Q: The target is an ATPase with chaperone activity from Burkholderiales.

Target sequence: MADSQIDVPPSFVALYLPPGRLKPTLPREALIARHEFCEDLANLLVETARETIFRLGIAEIDVLERCERGLHLGDPPPVSREEGRWVVRRLAELMGWEDPGPLPVGGRTDEAAAGDLPRTPG

Starting nanobody sequence: QVQLQESGGGLVQPGSSLRLSCAASGFNFDRQFMHWVRQAPGKGPEWVSSILAALGLINYATSVKGRFSISRDNPSKTLYLQMNSLRPEDSAVYYCARGIPGDIEDLLDDPGYRGQGTQVTVSS

In silico complex, binder last:
């Protein structure tokens, strides 16, 4: 429901606010759409994350790392590196798990918010 | 109770097409990440393609992009892989898998998360 999330959380807005800029790099409608996409993705991962813990008996952080790597399979991935980290931090919050923290320094780039959504078949 | 069953493999010549099917049951197919993973003899598993049903997101490995097409039919709980312009290096056992694909070896190690596989052999 787009209207239920009219206000984009500051944590998500920050992904599109380069240092020294006052406005996000996306128009408001696009920012809302990206946030809803990432929120939906985090919610869809809840069941899978719970199953993975149960079946593999691995640590919660290891589940989050697997989810994050999975979001970046393929070319182009459906989310940017920053969005992918936001998704798994949101997943941790939804699960009541420890926050994995922000992206590591040096692996983060200003790679583009450009056209990340894959085309839907049919 | 979870079951995944692949079919449609075979022996074909280079340049041929095949369509693989995966019949799913025992889980919420509509809300799962579904994947194709392949493994050639003596090699590690290779991720091929994924589809996230609820968002309609589709991704492909670089090696198959433009030649392979993943799709799904939610009413029949069936995942498909259309393989065109097949090459000898596409020869492998193809597995249908569900779940988080963060480490593709884990998808193949848990039979509850993958099918038995279907053999595709492209002979030159």
């Amino acid at each position: 429901m787009a209207d239920s999330q009219i206000d984009v959380p500051p944590s998500f807005v920050a992904l599109y606010l380069p240092p020294g800029r006052l406005k996000p790099t996306l128009p408001r409608e696009a920012l809302i759409a990206r946030h809803e996409f990432c929120e939906d993705l985090a919610n869809l991962l809840v069941e899978t994350a719970r199953e993975t813990i149960f079946r593999l008996g691995i640590a919660e952080i290891d589940v989050l790392e697997r989810c994050e790597r999975g979001l970046h399979l393929g070319d182009p991935p459906p989310v940017s590196r920053e969005e992918g980290r936001w998704v798994v931090r949101r997943l941790a919050e939804l699960m009541g798990w420890e926050d994995p923290g922000p992206l590591p320094v040096g692996g983060r780039t200003d790679e583009a918010a450009a056209g990340d959504l894959p085309r839907t078949p049919g | 109770q979870v079951q995944l069953q692949e079919s449609g493999g075979g022996l074909v010549q280079p340049g041929s097409s095949l369509r693989l099917s995966c019949a799913a049951s025992g889980f919420n197919f509509d809300r799962q990440f579904m994947h194709w993973v392949r493994q050639a003899p003596g090699k590690g598993p290779e991720w091929v393609s994924s589809i996230l049903a609820a968002l309609g997101l589709i991704n492909y490995a670089t090696s198959v992009k433009g030649r392979f097409s993943i799709s799904r039919d939610n009413p029949s709980k069936t995942l498909y892989l259309q393989m065109n312009s097949l090459r000898p290096e596409d020869s492998a056992v193809y597995y249908c898998a569900r779940g988080i694909p963060g480490d593709i070896e884990d998808l193949l190690d848990d039979p509850g998360y993958r099918g038995q596989g279907t053999q595709v052999t492209v002979s030159s």

All structures and outcomes here are model predictions, not laboratory measurements.

With residues numbered sequentially along each chain, what does the binder replacement F33Y do?

A: Predicted binding is about the same. The binder's F33, in CDR1, rests against L45 on a target helix. Tyrosine keeps the ring and adds a hydroxyl, but it gives up that contact and only grazes the target's P78. The starting design remains the parent sequence, the best so far and the basis for the next step.

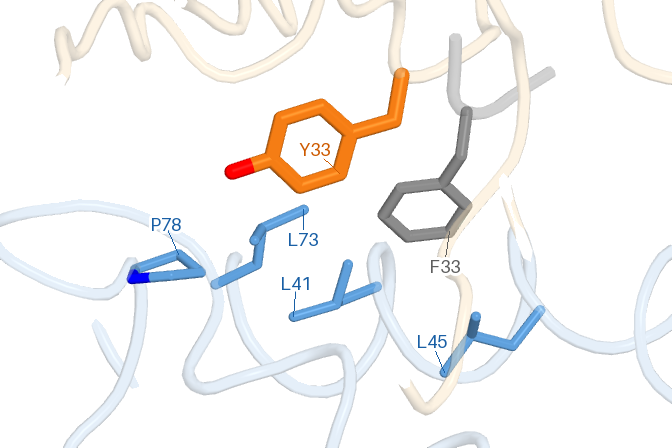
F33Y is shown with the old side chain in gray, the new one in orange, and target residues L41, L45, L73 and P78 in blue. Each close-up shows one of several predicted models, with close polar atoms joined by dashes; a bond that most other predictions lack is treated as absent in the text.

Q: What about G56K, in CDR2?

A: Computed binding holds level, and the replacement is not kept. Neither glycine nor lysine has a lasting contact with the target here, so the added charge finds no steady partner. The binder's neighboring L57 loses its contact with the target's F37, at no apparent net cost.

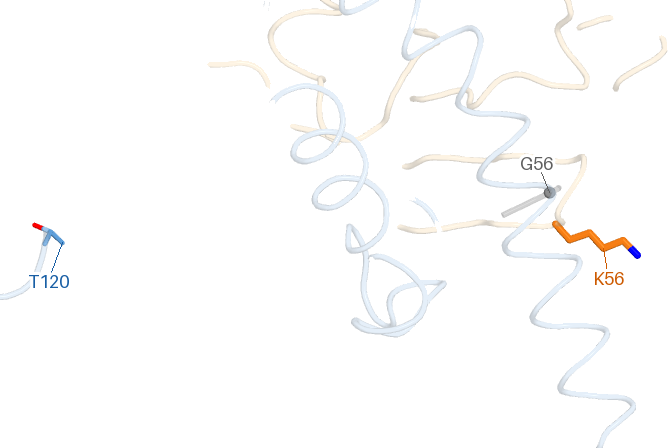
G56K is shown with target residue T120.

Q: How does L55Y fare in the same loop?

A: The calculation has no real preference, so leucine stays. The binder's L55 sits against a hydrophobic patch formed by the target's F37, L41 and L44. Tyrosine retains L44 but trades the others for packing and a hydrogen bond with the target's D40, while the binder's R31 gains a hydrogen bond to the backbone of the target's N43. The polar gains may roughly offset the lost hydrophobic packing.

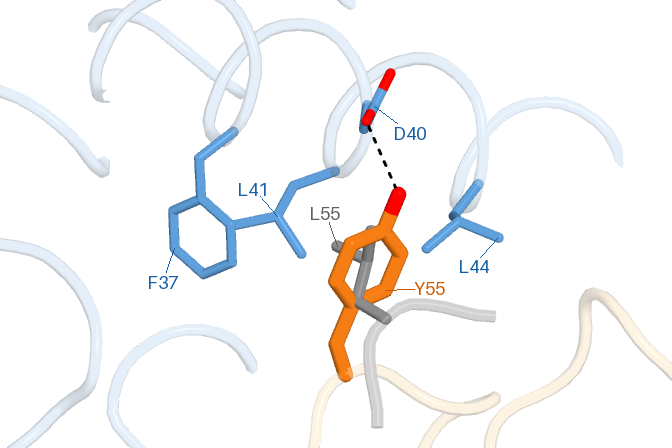
L55Y is shown with target residues F37, D40, L41 and L44.

Q: What happens with G102Y, in CDR3?

A: Predicted binding is weaker. In the parent sequence, G102 lightly brushes the target's R66, R69 and G70. With tyrosine there, the model cannot place the binder reliably. The loop probably runs too close to the target helix to fit a large ring, or needs glycine's backbone flexibility.

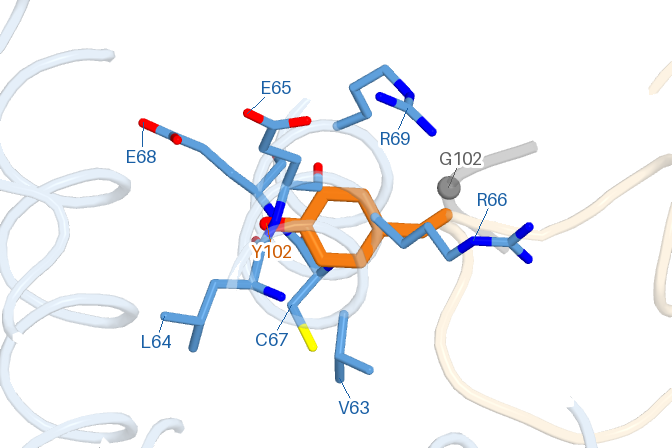
G102Y is overlaid on the parent's pose, with target residues V63 through R69.

Q: And A53L, back in CDR2?

A: Computed binding is essentially unchanged. Neither alanine nor leucine engages the target consistently, so the extra hydrophobic surface seems to have nothing to lie against. The parent sequence stays as it is.

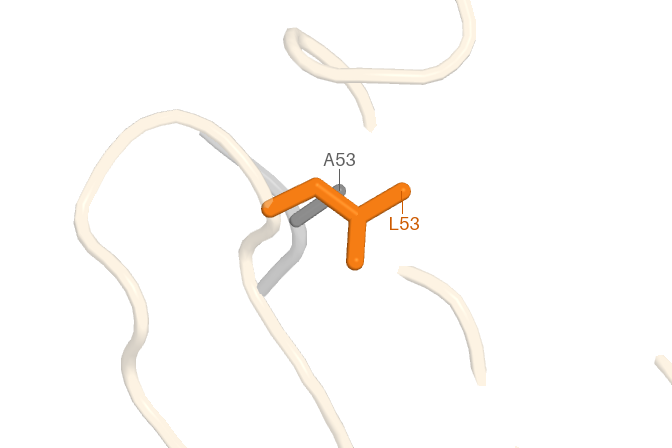
A53L is shown with no target residue near enough to draw.

Q: What does R31N do in CDR1?

A: It is disfavored by the calculation. The binder's R31 lies against the target's L44, whereas the asparagine variant has no dependable binding pose. Arginine has a long hydrocarbon stem beneath its charged tip, and the short, polar asparagine may be unable to cover a leucine in the same way.

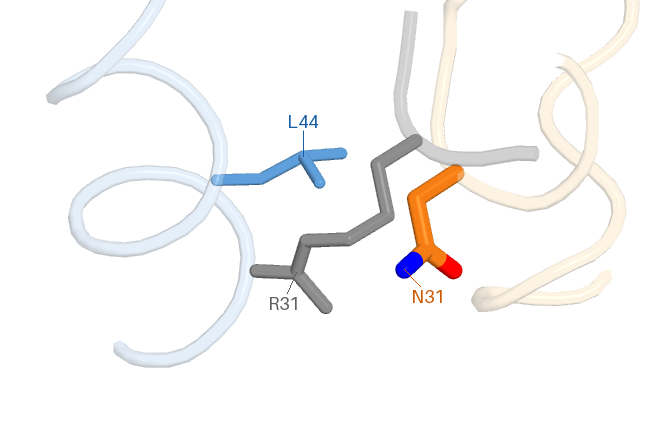
R31N is shown with target residue L44.

Q: How does the step to A54F turn out?

A: Computed binding goes down. The binder's A54, in CDR2, also meets the target's L44, and with phenylalanine the binder's placement becomes uncertain. Both side chains are hydrophobic, so size is the likely problem: a space that suits a methyl group may not admit a ring.

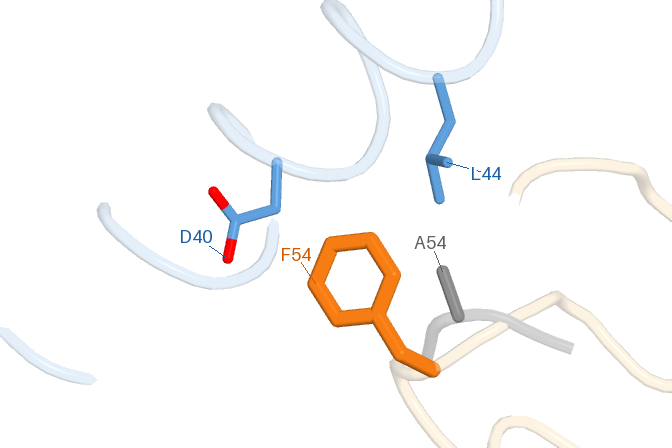
A54F is shown with target residues D40 and L44.

Q: What about I100Q, in CDR3?

A: The variant is less likely to bind, by the model. The binder's I100 nestles against T48, R66 and C67, all in target helices, while glutamine yields no trustworthy arrangement of the complex. Burying an amide is costly without hydrogen-bond partners, which this site may not supply.

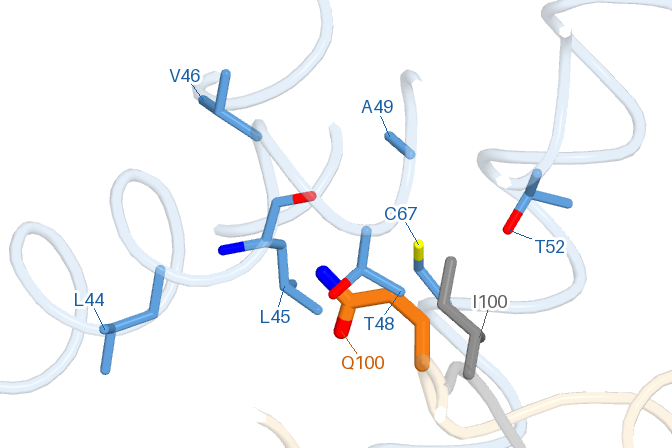
I100Q is overlaid on the parent's pose, with target residues including L45, T48, A49, T52 and C67.

Q: And I100E at that same position?

A: Predicted binding is weaker than for the parent sequence. Isoleucine's fit against the target's T48, R66 and C67 again gives way to an uncertain pose. Glutamate could in principle pair with that arginine, but the result suggests that the site calls for nonpolar packing instead.

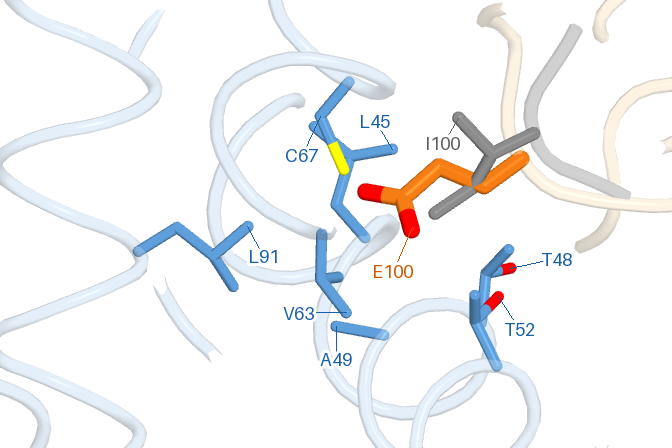
I100E is overlaid on the parent's pose, with target residues including T48, A49, T52, V63 and C67.

Q: What comes of G112A, further along CDR3?

A: Computed binding goes up, and G112A enters the parent sequence. Glycine has no persistent target contact, and alanine only skims the target's R55. So faint a contact hardly explains the gain. Alanine may limit the loop's flexibility in a useful way, though that is an inference.

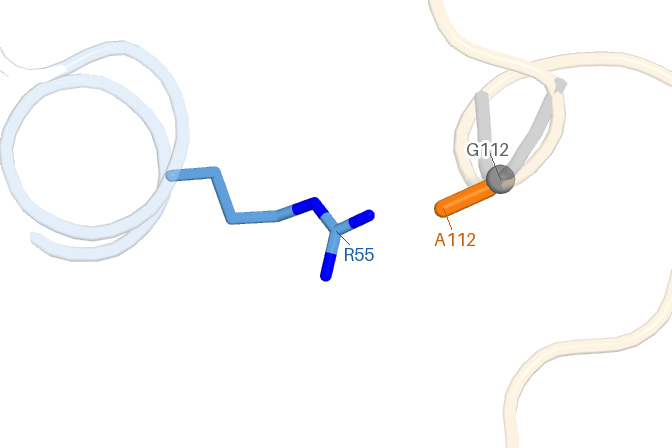
G112A is shown with target residue R55.

Q: On that background, what does D106E do?

A: The calculation disfavors it. The binder's D106, in CDR3, forms a salt bridge with the target's R66, and glutamate forms one too, so the contacts do not account for the difference. Perhaps the longer side chain pays more in strain or lost freedom to reach the same partner. Aspartate stays.

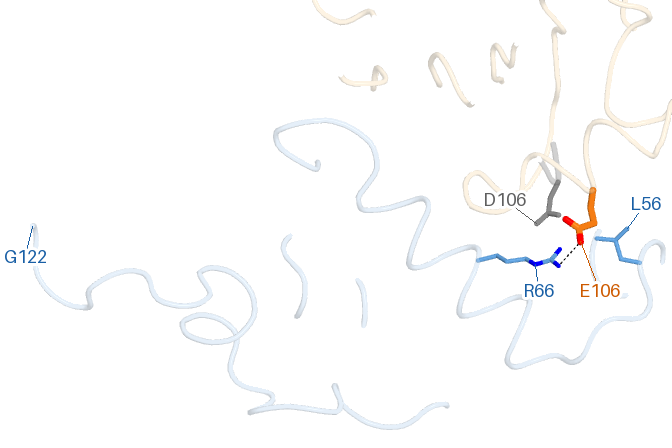
D106E is shown with target residues L56, R66 and G122.

Q: How does I100W fare?

A: Computed binding drops. In the current parent sequence, I100 fits among the target's T48, T52, R66 and C67, and with tryptophan the model finds no convincing pose. Tryptophan is hydrophobic but much bulkier. Together with the glutamine and glutamate results, this suggests that the site selects for size and shape as well as nonpolar character.

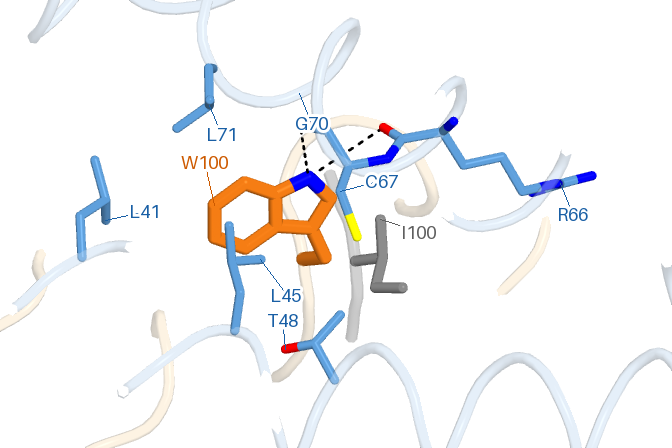
I100W is shown with target residues including L45, T48, R66, C67 and L71.

Q: What happens with R31F?

A: Predicted binding is far weaker. The contact between the binder's R31 and the target's L44 gives way to a complex that cannot be modelled with confidence. Hydrophobicity alone is evidently not enough beside this leucine. Since asparagine is also disfavored, arginine's reach, flexibility or charge may be what matters.

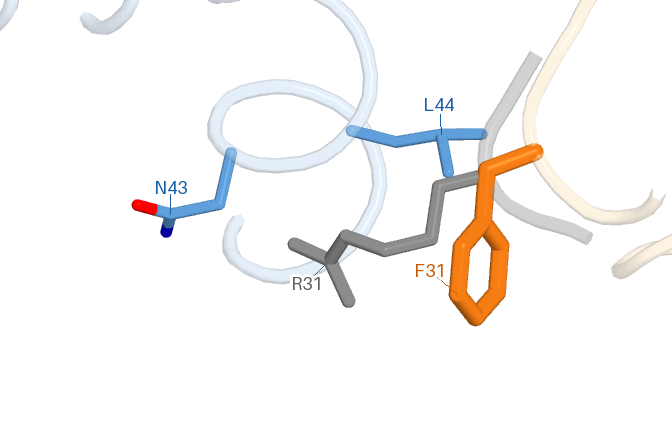
R31F is shown with target residues N43 and L44.

Q: And L57I, in CDR2?

A: This replacement is favored by the calculation and joins G112A in the parent sequence. Both leucine and isoleucine lean on the target's F37 and P78, so the local partners do not explain the gain. Branching nearer the backbone may give a better fit or a steadier loop. Over in CDR3, the binder's D106 also picks up a contact with the target's L56.

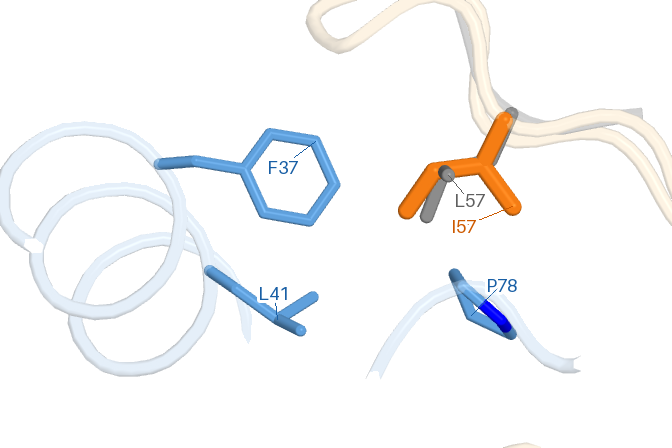
L57I is shown with target residues F37, L41 and P78.

Q: What does D103L do in CDR3?

A: Predicted binding is much stronger, and the replacement is kept. Aspartate makes only glancing contact with the target's R66, despite their opposite charges. Leucine settles against both V63 and R66 of the target, probably covering nonpolar surface on the valine and the arginine's stem that a carboxylate suits poorly.

Contacts shift elsewhere too. The binder's F33 gains the target's L71, its N59 gains the target's P76, and its Y60 forms a backbone-to-backbone hydrogen bond with the target's D75. The binder's K65 loses its hydrogen bond to the backbone of that same aspartate. Some of the benefit may come from this wider adjustment.

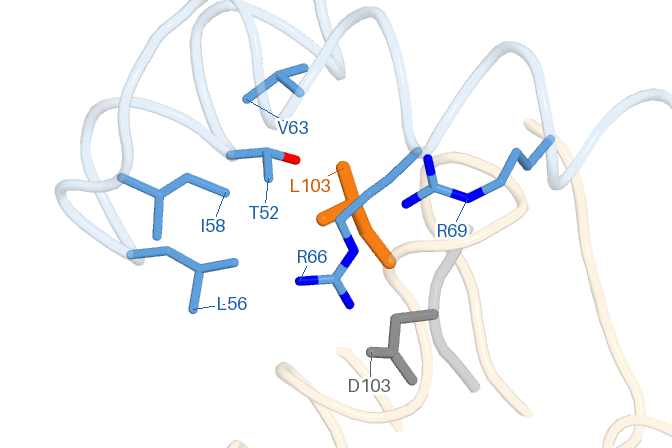
D103L is shown with target residues including L56, I58, V63 and R66.

Q: Which design comes out best overall?

A: It is the one carrying L57I, D103L and G112A. Its predicted binding is far stronger than that of the starting design, and its interface is modelled with confidence.

Final sequence: QVQLQESGGGLVQPGSSLRLSCAASGFNFDRQFMHWVRQAPGKGPEWVSSILAALGIINYATSVKGRFSISRDNPSKTLYLQMNSLRPEDSAVYYCARGIPGLIEDLLDDPAYRGQGTQVTVSS

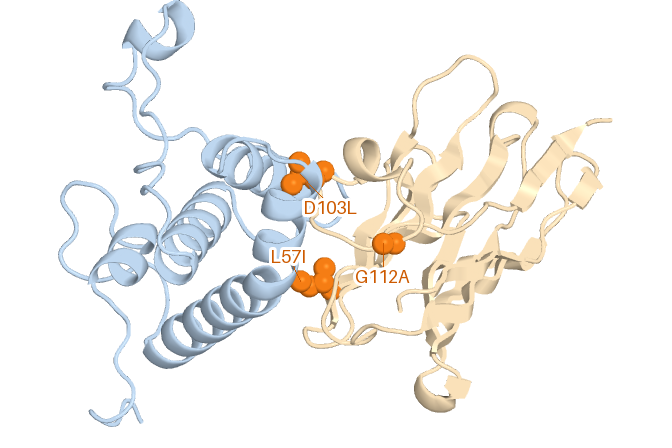
The whole final complex is shown with the target in pale blue, the binder in pale orange, and side chains that differ from the start as orange spheres.

Q: What does this target want from a binder?

A: The predictions favor well-fitted hydrophobic side chains against the target's helices. In CDR3, that means medium-sized aliphatic residues: I100 on the target's T48, A49 and C67, and L103 on its V63 and R66. The binder's F33 covers the target's L41, L45 and L71, while its L55 and I57 gather around the target's F37. Tyrosine is tolerated at binder positions 33 and 55 but brings no advantage.

Around this core, the favored design pairs charges: binder R98 with target E51, binder D106 with target R66, and binder D110 with target R55. Framework residues W47, Y60 and K65 help hold the target's loop from L73 to D75. Of these binder positions, only 106 is varied, and aspartate is preferred over glutamate.

The predictions also favor arginine at binder position 31 over asparagine or phenylalanine, and alanine over glycine at 112. They show no benefit from the larger side chains tried at 53 and 56, and they argue against large rings at 54 and 102 and against polar, charged or oversized side chains at 100.